# Design review: a nanobody against CutA

The target was the divalent-cation tolerance protein CutA from Hyphomicrobiales. All structures and binding outcomes described here were computed, and none was measured in an experiment.

Target sequence: MIDTDDPIRLIYSTFATIEDAERCGSALVTQKLAACVNILPRMISIYEWNAALSHEEEVVMIVKTRQAVLERALTALQDLHPYDTPALIVLDTVSVNPAYADWLRAQTRAS

Starting nanobody: ELQLVESGGGLVQAGGSLTVSCAASGDTSFIKIMGWSRQAPGKERELVAEIGRRGAKNYADTVKGRFTISRDNAKNTLYLQMNSLKPEDTAMYYCAARLGERRPSSKKHWGQGTQVTVSG

Here is the predicted structure of the unmutated complex.
């Protein structure tokens, strides 16, 4: 069992606008629920809705956090996210370079 | 047709407290996020605080520790308790609501505002 290592987790989420991604990302970082967020300003989303194929421009946000704060980060993000059913997809990490992992853990330590 | 009506604004001395409220009526069933923004003369409207249906909150740095946002989902009413008020908090305070979105073009719904004036 390796869950005592407090592994690094990424959260993949998408937004309609950069403004909403920045708002939610800033809230997570300020509350120490994420060390940082990365916002990719243009993505094309293709999905079916009401029996029609939709092509939408969206924004990707990748949240860098750790297992110990993950559930709090997901809860806050879900509640502040503008979508009714947001993508909140957790990605595991195979490895993270030690200096970066140390920084990430320090940024998500409660004061 | 969602309507938002603010109340509780007024004149208060620096260091004082004031609570503003916002009543939502009409098509309230899908309100997901409510919040307060403010606009001082000659400045851009800025987010003050927001709250999700389950109580997650976000505050502007300039009000953190002094203001408290809350909502009563059963009454569709939003509150902002403002303590330790400063002259810099003088502004028109607007209630906003966001409905749950599947569409990228969903818009914020705004009230008409309530004036808060803080004098020395």
């Amino acid at each position: 069992m390796i869950d005592t290592d407090d592994p690094i987790r990424l959260i993949y989420s998408t937004f309609a606008t950069i403004e909403d991604a920045e708002r939610c990302g800033s809230a997570l970082v300020t509350q120490k629920l994420a060390a940082c967020v990365n916002i990719l300003p243009r993505m094309i989303s293709i999905y079916e809705w009401n029996a029609a194929l939709s092509h939408e421009e969206e924004v990707v946000m990748i949240v860098k956090t750790r297992q110990a704060v993950l559930e709090r980060a997901l809860t806050a993000l879900q509640d502040l996210h503008p979508y009714d059913t947001p993508a909140l997809i957790v990605l595991d990490t195979v490895s993270v370079n030690p200096a970066y992992a140390d920084w990430l853990r320090a940024q998500t330590r409660a004061s | 047709e969602l309507q938002l009506v603010e109340s509780g604004g007024g004149l208060v001395q620096a260091g004082g407290s004031l609570t503003v409220s916002c009543a939502a009526s009409g098509d309230t069933s899908f309100i997901k996020i409510m919040g307060w923004s403010r606009q001082a003369p000659g400045k851009e409207r800025e987010l003050v605080a927001e709250i999700g249906r389950r109580g997650a909150k976000n505050y502007a740095d300039t009000v953190k520790g002094r203001f408290t946002i809350s909502r009563d989902n059963a009454k569709n009413t939003l509150y902002l308790q403002m303590n330790s008020l400063k002259p810099e908090d003088t502004a028109m305070y607007y209630c906003a609501a966001r409905l749950g979105e599947r569409r990228p073009s969903s818009k914020k719904h705004w009230g008409q505002g309530t004036q808060v004036t803080v004098s020395g």

Residues are numbered sequentially along each chain, not by an antibody scheme.

The starting design sat across the target's helices and the loop running from His81 to Asp84. The backbone of binder residues 53 to 56, in CDR2, hydrogen-bonded to the target's Asp79. From CDR1, Lys32 reached the target backbone nearby and Ile33 rested against target Leu80. The binder's Glu50 and Arg98 formed salt bridges with the target's Arg23 and Asp20, respectively, while CDR3 also touched target Tyr83 and Trp49.

## The helix bearing target Asp20 and Arg23

R98A, in CDR3, made the modelled interaction weaker than in the starting design. The binder's Arg98 had paired with target Asp20 while lying close to the like-charged target Arg23. With alanine there, the nanobody could not be placed reliably, which suggests that the salt bridge was worth more than the nearby repulsion cost. The starting design remained the current lead.

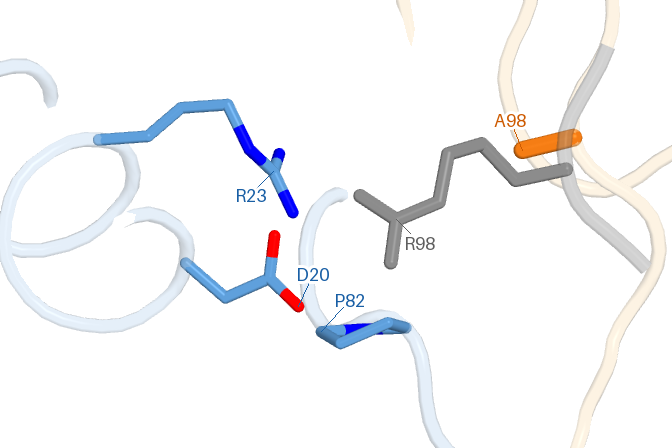
R98A beside target Asp20, Arg23 and Pro82, with the old side chain in gray, the new one in orange and target residues in blue. Here and below, any dashes link polar atoms that lie close in one sampled model; some don't hold up in repeat predictions, and the text doesn't count them.

N58Y, in CDR2, was expected to give a much stronger binder and became the current lead. Asparagine had touched the target's Ala27, whereas tyrosine lay against its Arg23. An aromatic ring offers a broad face to the long arginine side chain, and this probably covered the helix better than a small amide could.

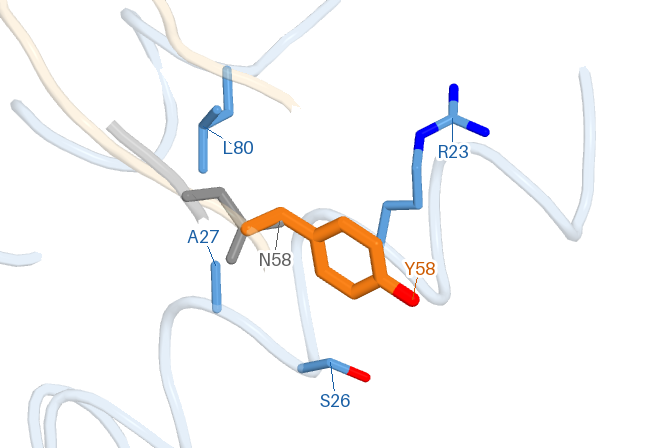
N58Y with target Arg23, Ser26, Ala27 and Leu80.

## The target's Tyr83 loop and Trp49 strand

With K32D, in CDR1, the modelled interaction became far weaker than the current lead's. The binder's lysine had donated hydrogen bonds to the backbone of target Gln78, Asp79 and His81, where a helix ends and exposes its carbonyl oxygens. Aspartate is short, negative and unable to donate such bonds, a likely reason why no dependable binding arrangement emerged.

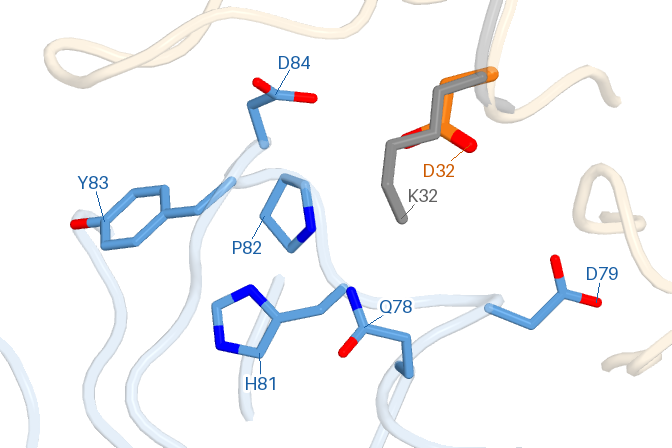
K32D with target Gln78, Asp79 and His81 through Asp84.

E101V, in CDR3, left predicted binding about the same and was not kept in this round. Valine preserved the main-chain hydrogen bond to target Asp84 but gave up glutamate's contacts with target Pro82 and Tyr83, at no evident net cost.

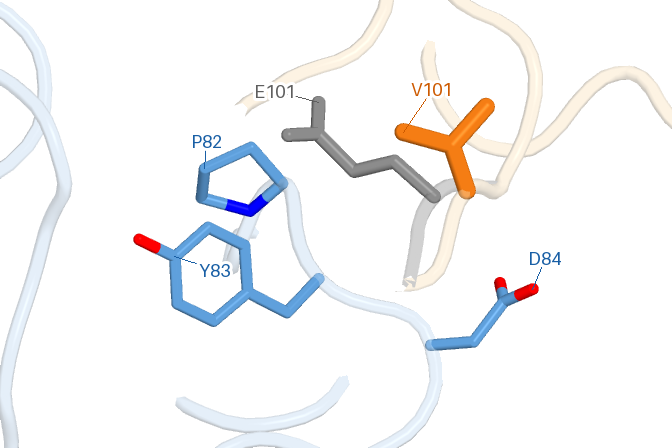
E101V with target Pro82, Tyr83 and Asp84.

The R102Y design was expected to bind about as well as the current lead, which stayed in place. Tyrosine lay against target Trp49, as arginine had, and also reached target Thr85. Meanwhile the binder's Glu101 lost its packing against target Pro82 and Tyr83, so gain and loss may have cancelled.

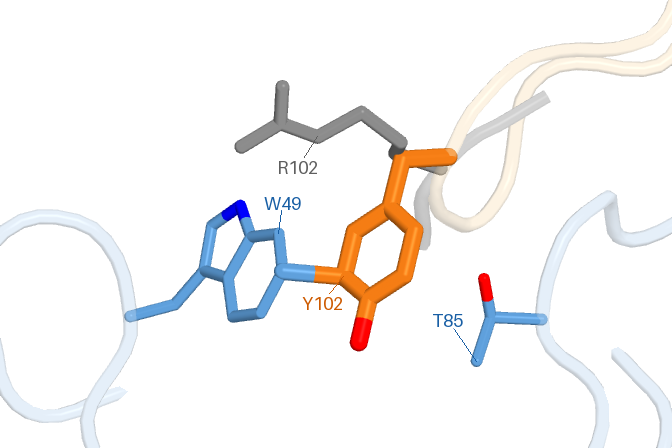
R102Y with target Trp49 and Thr85.

P104G strengthened the modelled interaction, making N58Y/P104G the current lead. The binder's proline had only grazed target Tyr47, glycine made no consistent contact, and binder Lys32 lost its bond to the backbone of target Asp79. These contacts do not explain the gain. One possibility is that removing the rigid proline let CDR3 settle more comfortably.

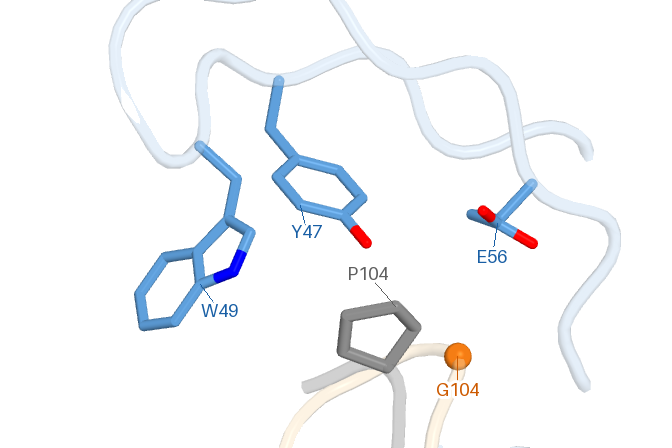
P104G with target Tyr47, Trp49 and Glu56.

R102K made no appreciable difference to predicted binding and was set aside. Lysine kept the charge but not arginine's contact with target Trp49. Elsewhere, binder Lys32 regained its bond to target Asp79, and binder Tyr58 touched target Ala27. The Trp49 contact thus appeared dispensable.

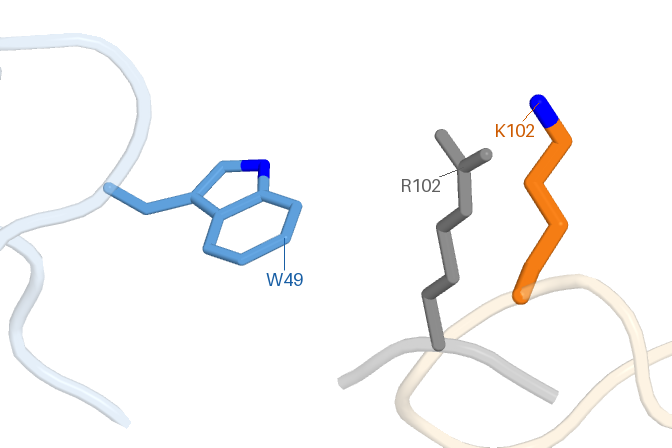
R102K with target Trp49.

## CDR1 and CDR2 along the target helices

I33F was expected to produce a far weaker binder. The binder's Ile33 had nestled against target Leu80, and the phenylalanine design could not be positioned with confidence. Both side chains are hydrophobic, so the likely problem was shape, with a larger, rigid ring crowding a space that suited isoleucine.

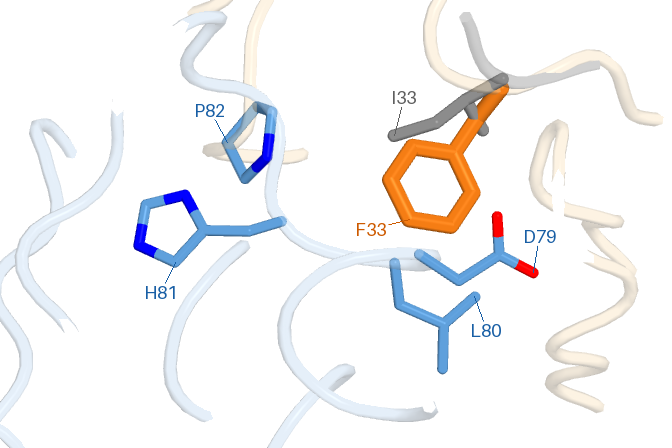
I33F laid onto the earlier design's pose, with target Asp79, Leu80, His81 and Pro82.

Y58K sharply weakened the modelled interaction. In the current lead, Tyr58 lay against target Arg23 and Ser26, but with lysine no trustworthy complex was obtained. The substitution removed the ring and would have put a positive charge beside an arginine, and either change could have contributed.

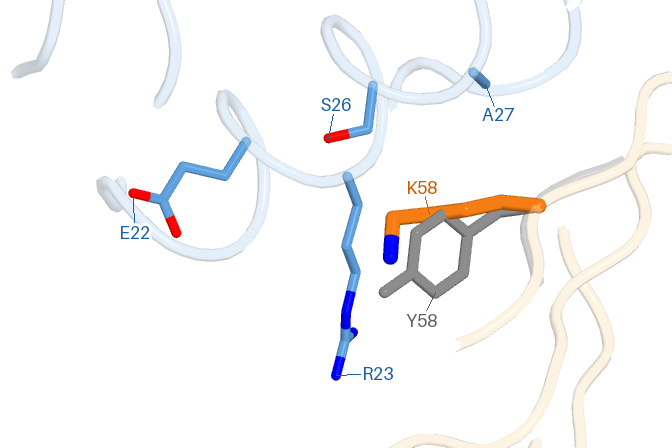
Y58K with target Glu22, Arg23, Ser26 and Ala27.

After K57N, predicted binding was essentially unchanged, and the current lead stood. The backbone of binder residue 57 still bonded to target Gln31, and asparagine added a side-chain hydrogen bond to the same residue. Such a bond may bring little when it merely replaces bonds to water.

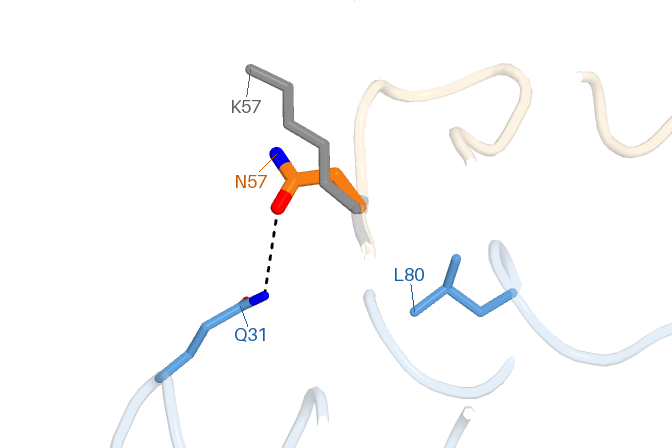
K57N with target Gln31 and Leu80.

K32Q gave a design expected to bind more weakly. The binder's lysine had bonded to the backbone of target Gln78 and His81, while glutamine bonded to that of His81 and Tyr83. A neutral donor could therefore still engage the loop, but it presumably missed the attraction between a positive charge and the partially negative end of the helix.

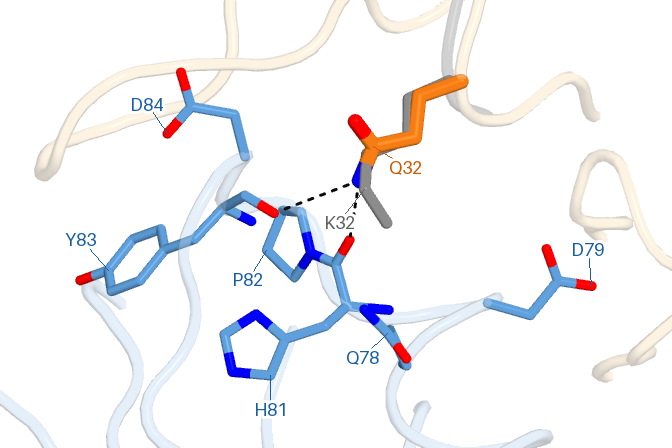
K32Q with target Gln78, Asp79 and His81 through Asp84.

## Backbone contacts in CDR3 and CDR2

E101L left the modelled interaction about level with the current lead and was not adopted. The binder's Glu101 now lay near the like-charged target Asp20, made main-chain bonds with target Pro82 and Asp84, and rested against Pro82 and Tyr83. Leucine removed the charge and kept those bonds, but lost the packing. Added bonds from binder Lys32 to target Asp79 and from binder Gly104 to target Tyr83 brought no net benefit.

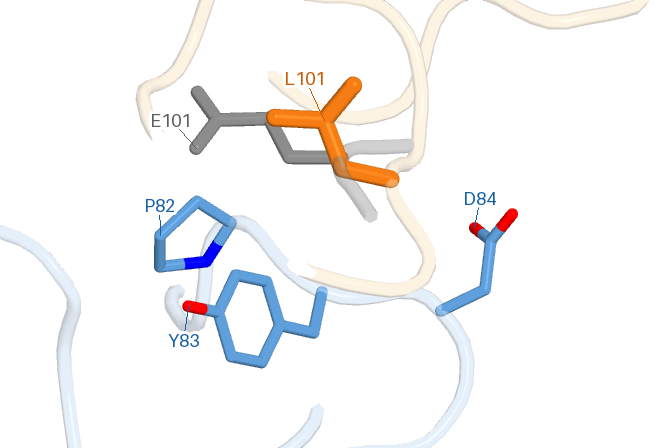
E101L with target Pro82, Tyr83 and Asp84.

The K57A design was predicted to be neither stronger nor weaker, and lysine was retained. The hydrogen bond to target Gln31 came from the binder's backbone and survived trimming of the side chain. Together with K57N, this suggested that the side chain contributed little.

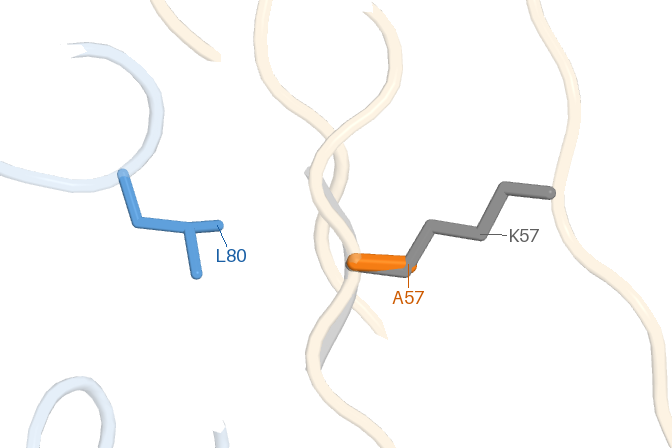
K57A with target Leu80.

G52R made the computed interaction much weaker. The binder's Gly52 had only brushed target Asp79 and Leu80, yet the arginine design had no convincing placement. This glycine immediately precedes the CDR2 turn that holds Asp79, so a bulky side chain probably either collided with the target or distorted the turn.

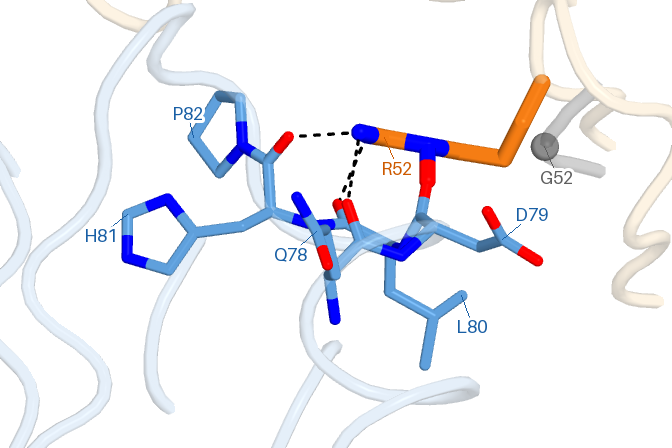
G52R with target Gln78 through Pro82.

## Side chains facing target Arg23 and the Tyr83 loop

Y58F had little effect on predicted binding, so tyrosine stayed. Phenylalanine covered target Arg23 and Ser26 in the same way, and binder Arg103 picked up a hydrogen bond to target Tyr47. Set beside the asparagine and lysine designs, this pointed to the ring as the useful feature at position 58, with the hydroxyl optional.

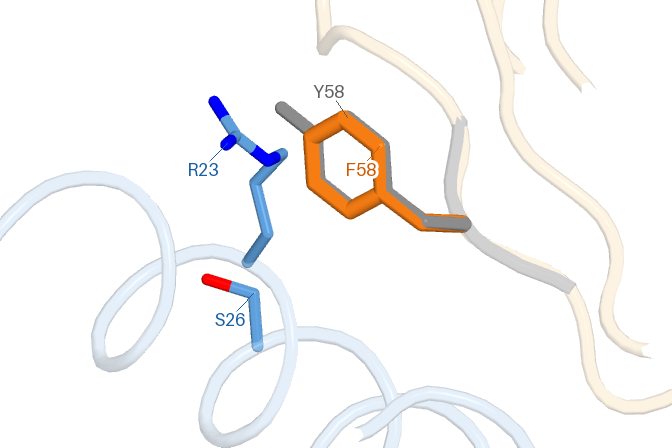
Y58F with target Arg23 and Ser26.

With E50R, the nanobody was expected to be a much weaker binder. Its Glu50 had lain against target Arg23 in a salt bridge, and after the charge reversal the complex could not be modelled with any certainty. Replacing an attraction with a bulkier, repelling group is the likely cause.

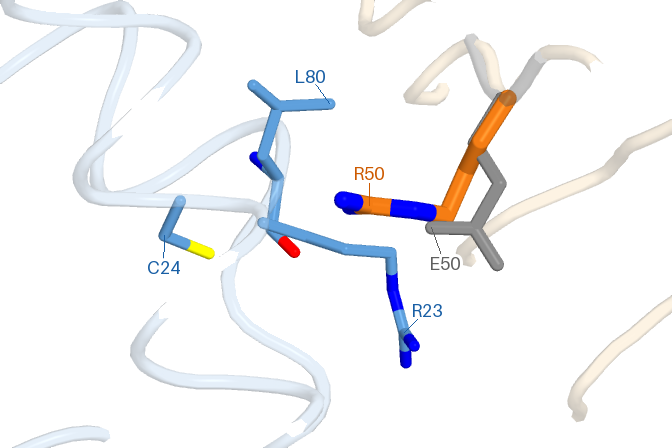
E50R laid onto the earlier design's pose, with target Arg23, Cys24 and Leu80.

K32A caused a large drop in predicted binding. Alanine has no way to reproduce lysine's bonds to the backbone of target Gln78 and His81, and the design found no reliable seat on the target. Across binder position 32, the positive donor fared best, the neutral donor worse, and side chains unable to donate far worse.

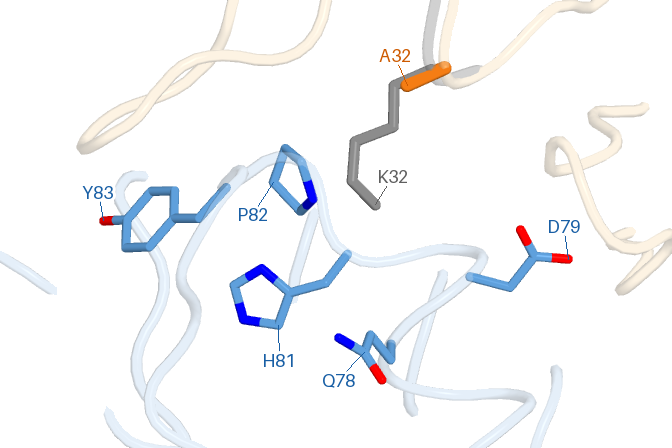
K32A with target Gln78, Asp79, His81, Pro82 and Tyr83.

E101M kept the modelled interaction roughly where it was and was not carried forward. Methionine retained the main-chain bond with target Asp84, but lost the one with Pro82 and the packing against Pro82 and Tyr83. These losses may have offset the removal of charge near target Asp20 and the return of the bond from binder Lys32 to target Asp79.

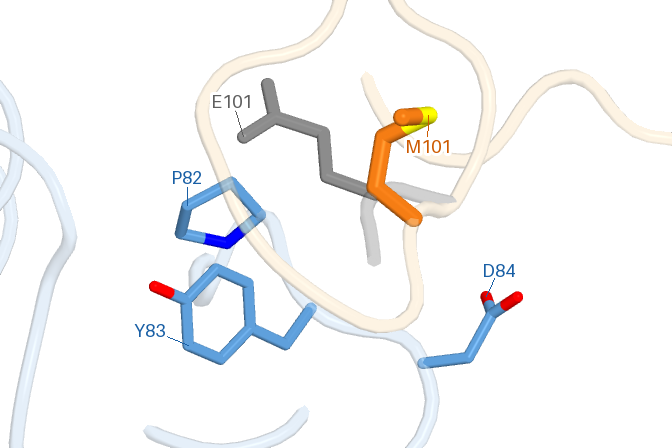
E101M with target Pro82, Tyr83 and Asp84.

E101V, this time made on N58Y/P104G, strengthened the modelled interaction and gave a new current lead. Valine removed the negative charge near target Asp20 while keeping the main-chain bonds with target Pro82 and Asp84 and the contact with Tyr83. Binder Lys32 also regained its bond to target Asp79, although that had happened without benefit in other designs.

Shedding the charge while still touching Tyr83 may have been what mattered, since leucine, methionine and the earlier valine had all lost that contact. The two E101V designs differed only at binder position 104, so the predicted benefit of valine appeared to depend on P104G.

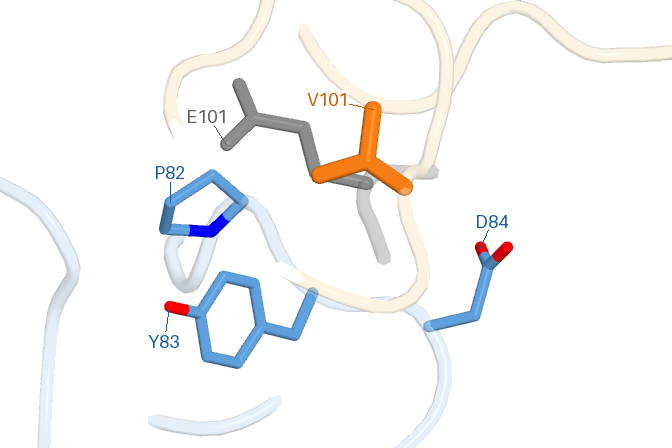
E101V in the N58Y/P104G background, with target Pro82, Tyr83 and Asp84.

## The whole interface

The best design overall was N58Y/P104G/E101V. It was expected to be a far stronger binder than the starting design, and its interface was predicted with confidence. It retained the original salt bridges and the CDR2 hold on target Asp79. The backbone of its Gly104 bonded to target Tyr83, and its framework residue Lys64 touched target Thr30.

Final nanobody: ELQLVESGGGLVQAGGSLTVSCAASGDTSFIKIMGWSRQAPGKERELVAEIGRRGAKYYADTVKGRFTISRDNAKNTLYLQMNSLKPEDTAMYYCAARLGVRRGSSKKHWGQGTQVTVSG

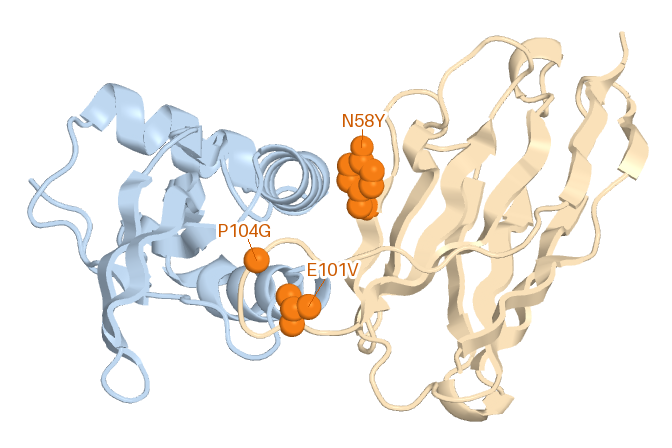
The whole final complex, with the target in pale blue, the binder in pale orange and the side chains that differ from the start as orange spheres.

Around the target's Asp20 and Arg23, the predictions favored complementary charges, supplied by binder Arg98 and Glu50, and an aromatic ring at binder position 58, either tyrosine or phenylalanine. At the helix end spanning target Gln78 to His81, they favored a long, positive hydrogen-bond donor at binder position 32, the compact hydrophobic isoleucine at 33, and glycine at 52 beside the turn that holds Asp79. In CDR3 they preferred glycine at 104 together with valine at 101. Binder positions 57 and 102 tolerated the substitutions tried and looked the most open to variation.

The changes the predictions argued against were reversing the charge at binder position 32 or 50, removing it at 32 or 98, putting lysine at 58 opposite target Arg23, and adding bulk at 33 or 52 next to target Leu80.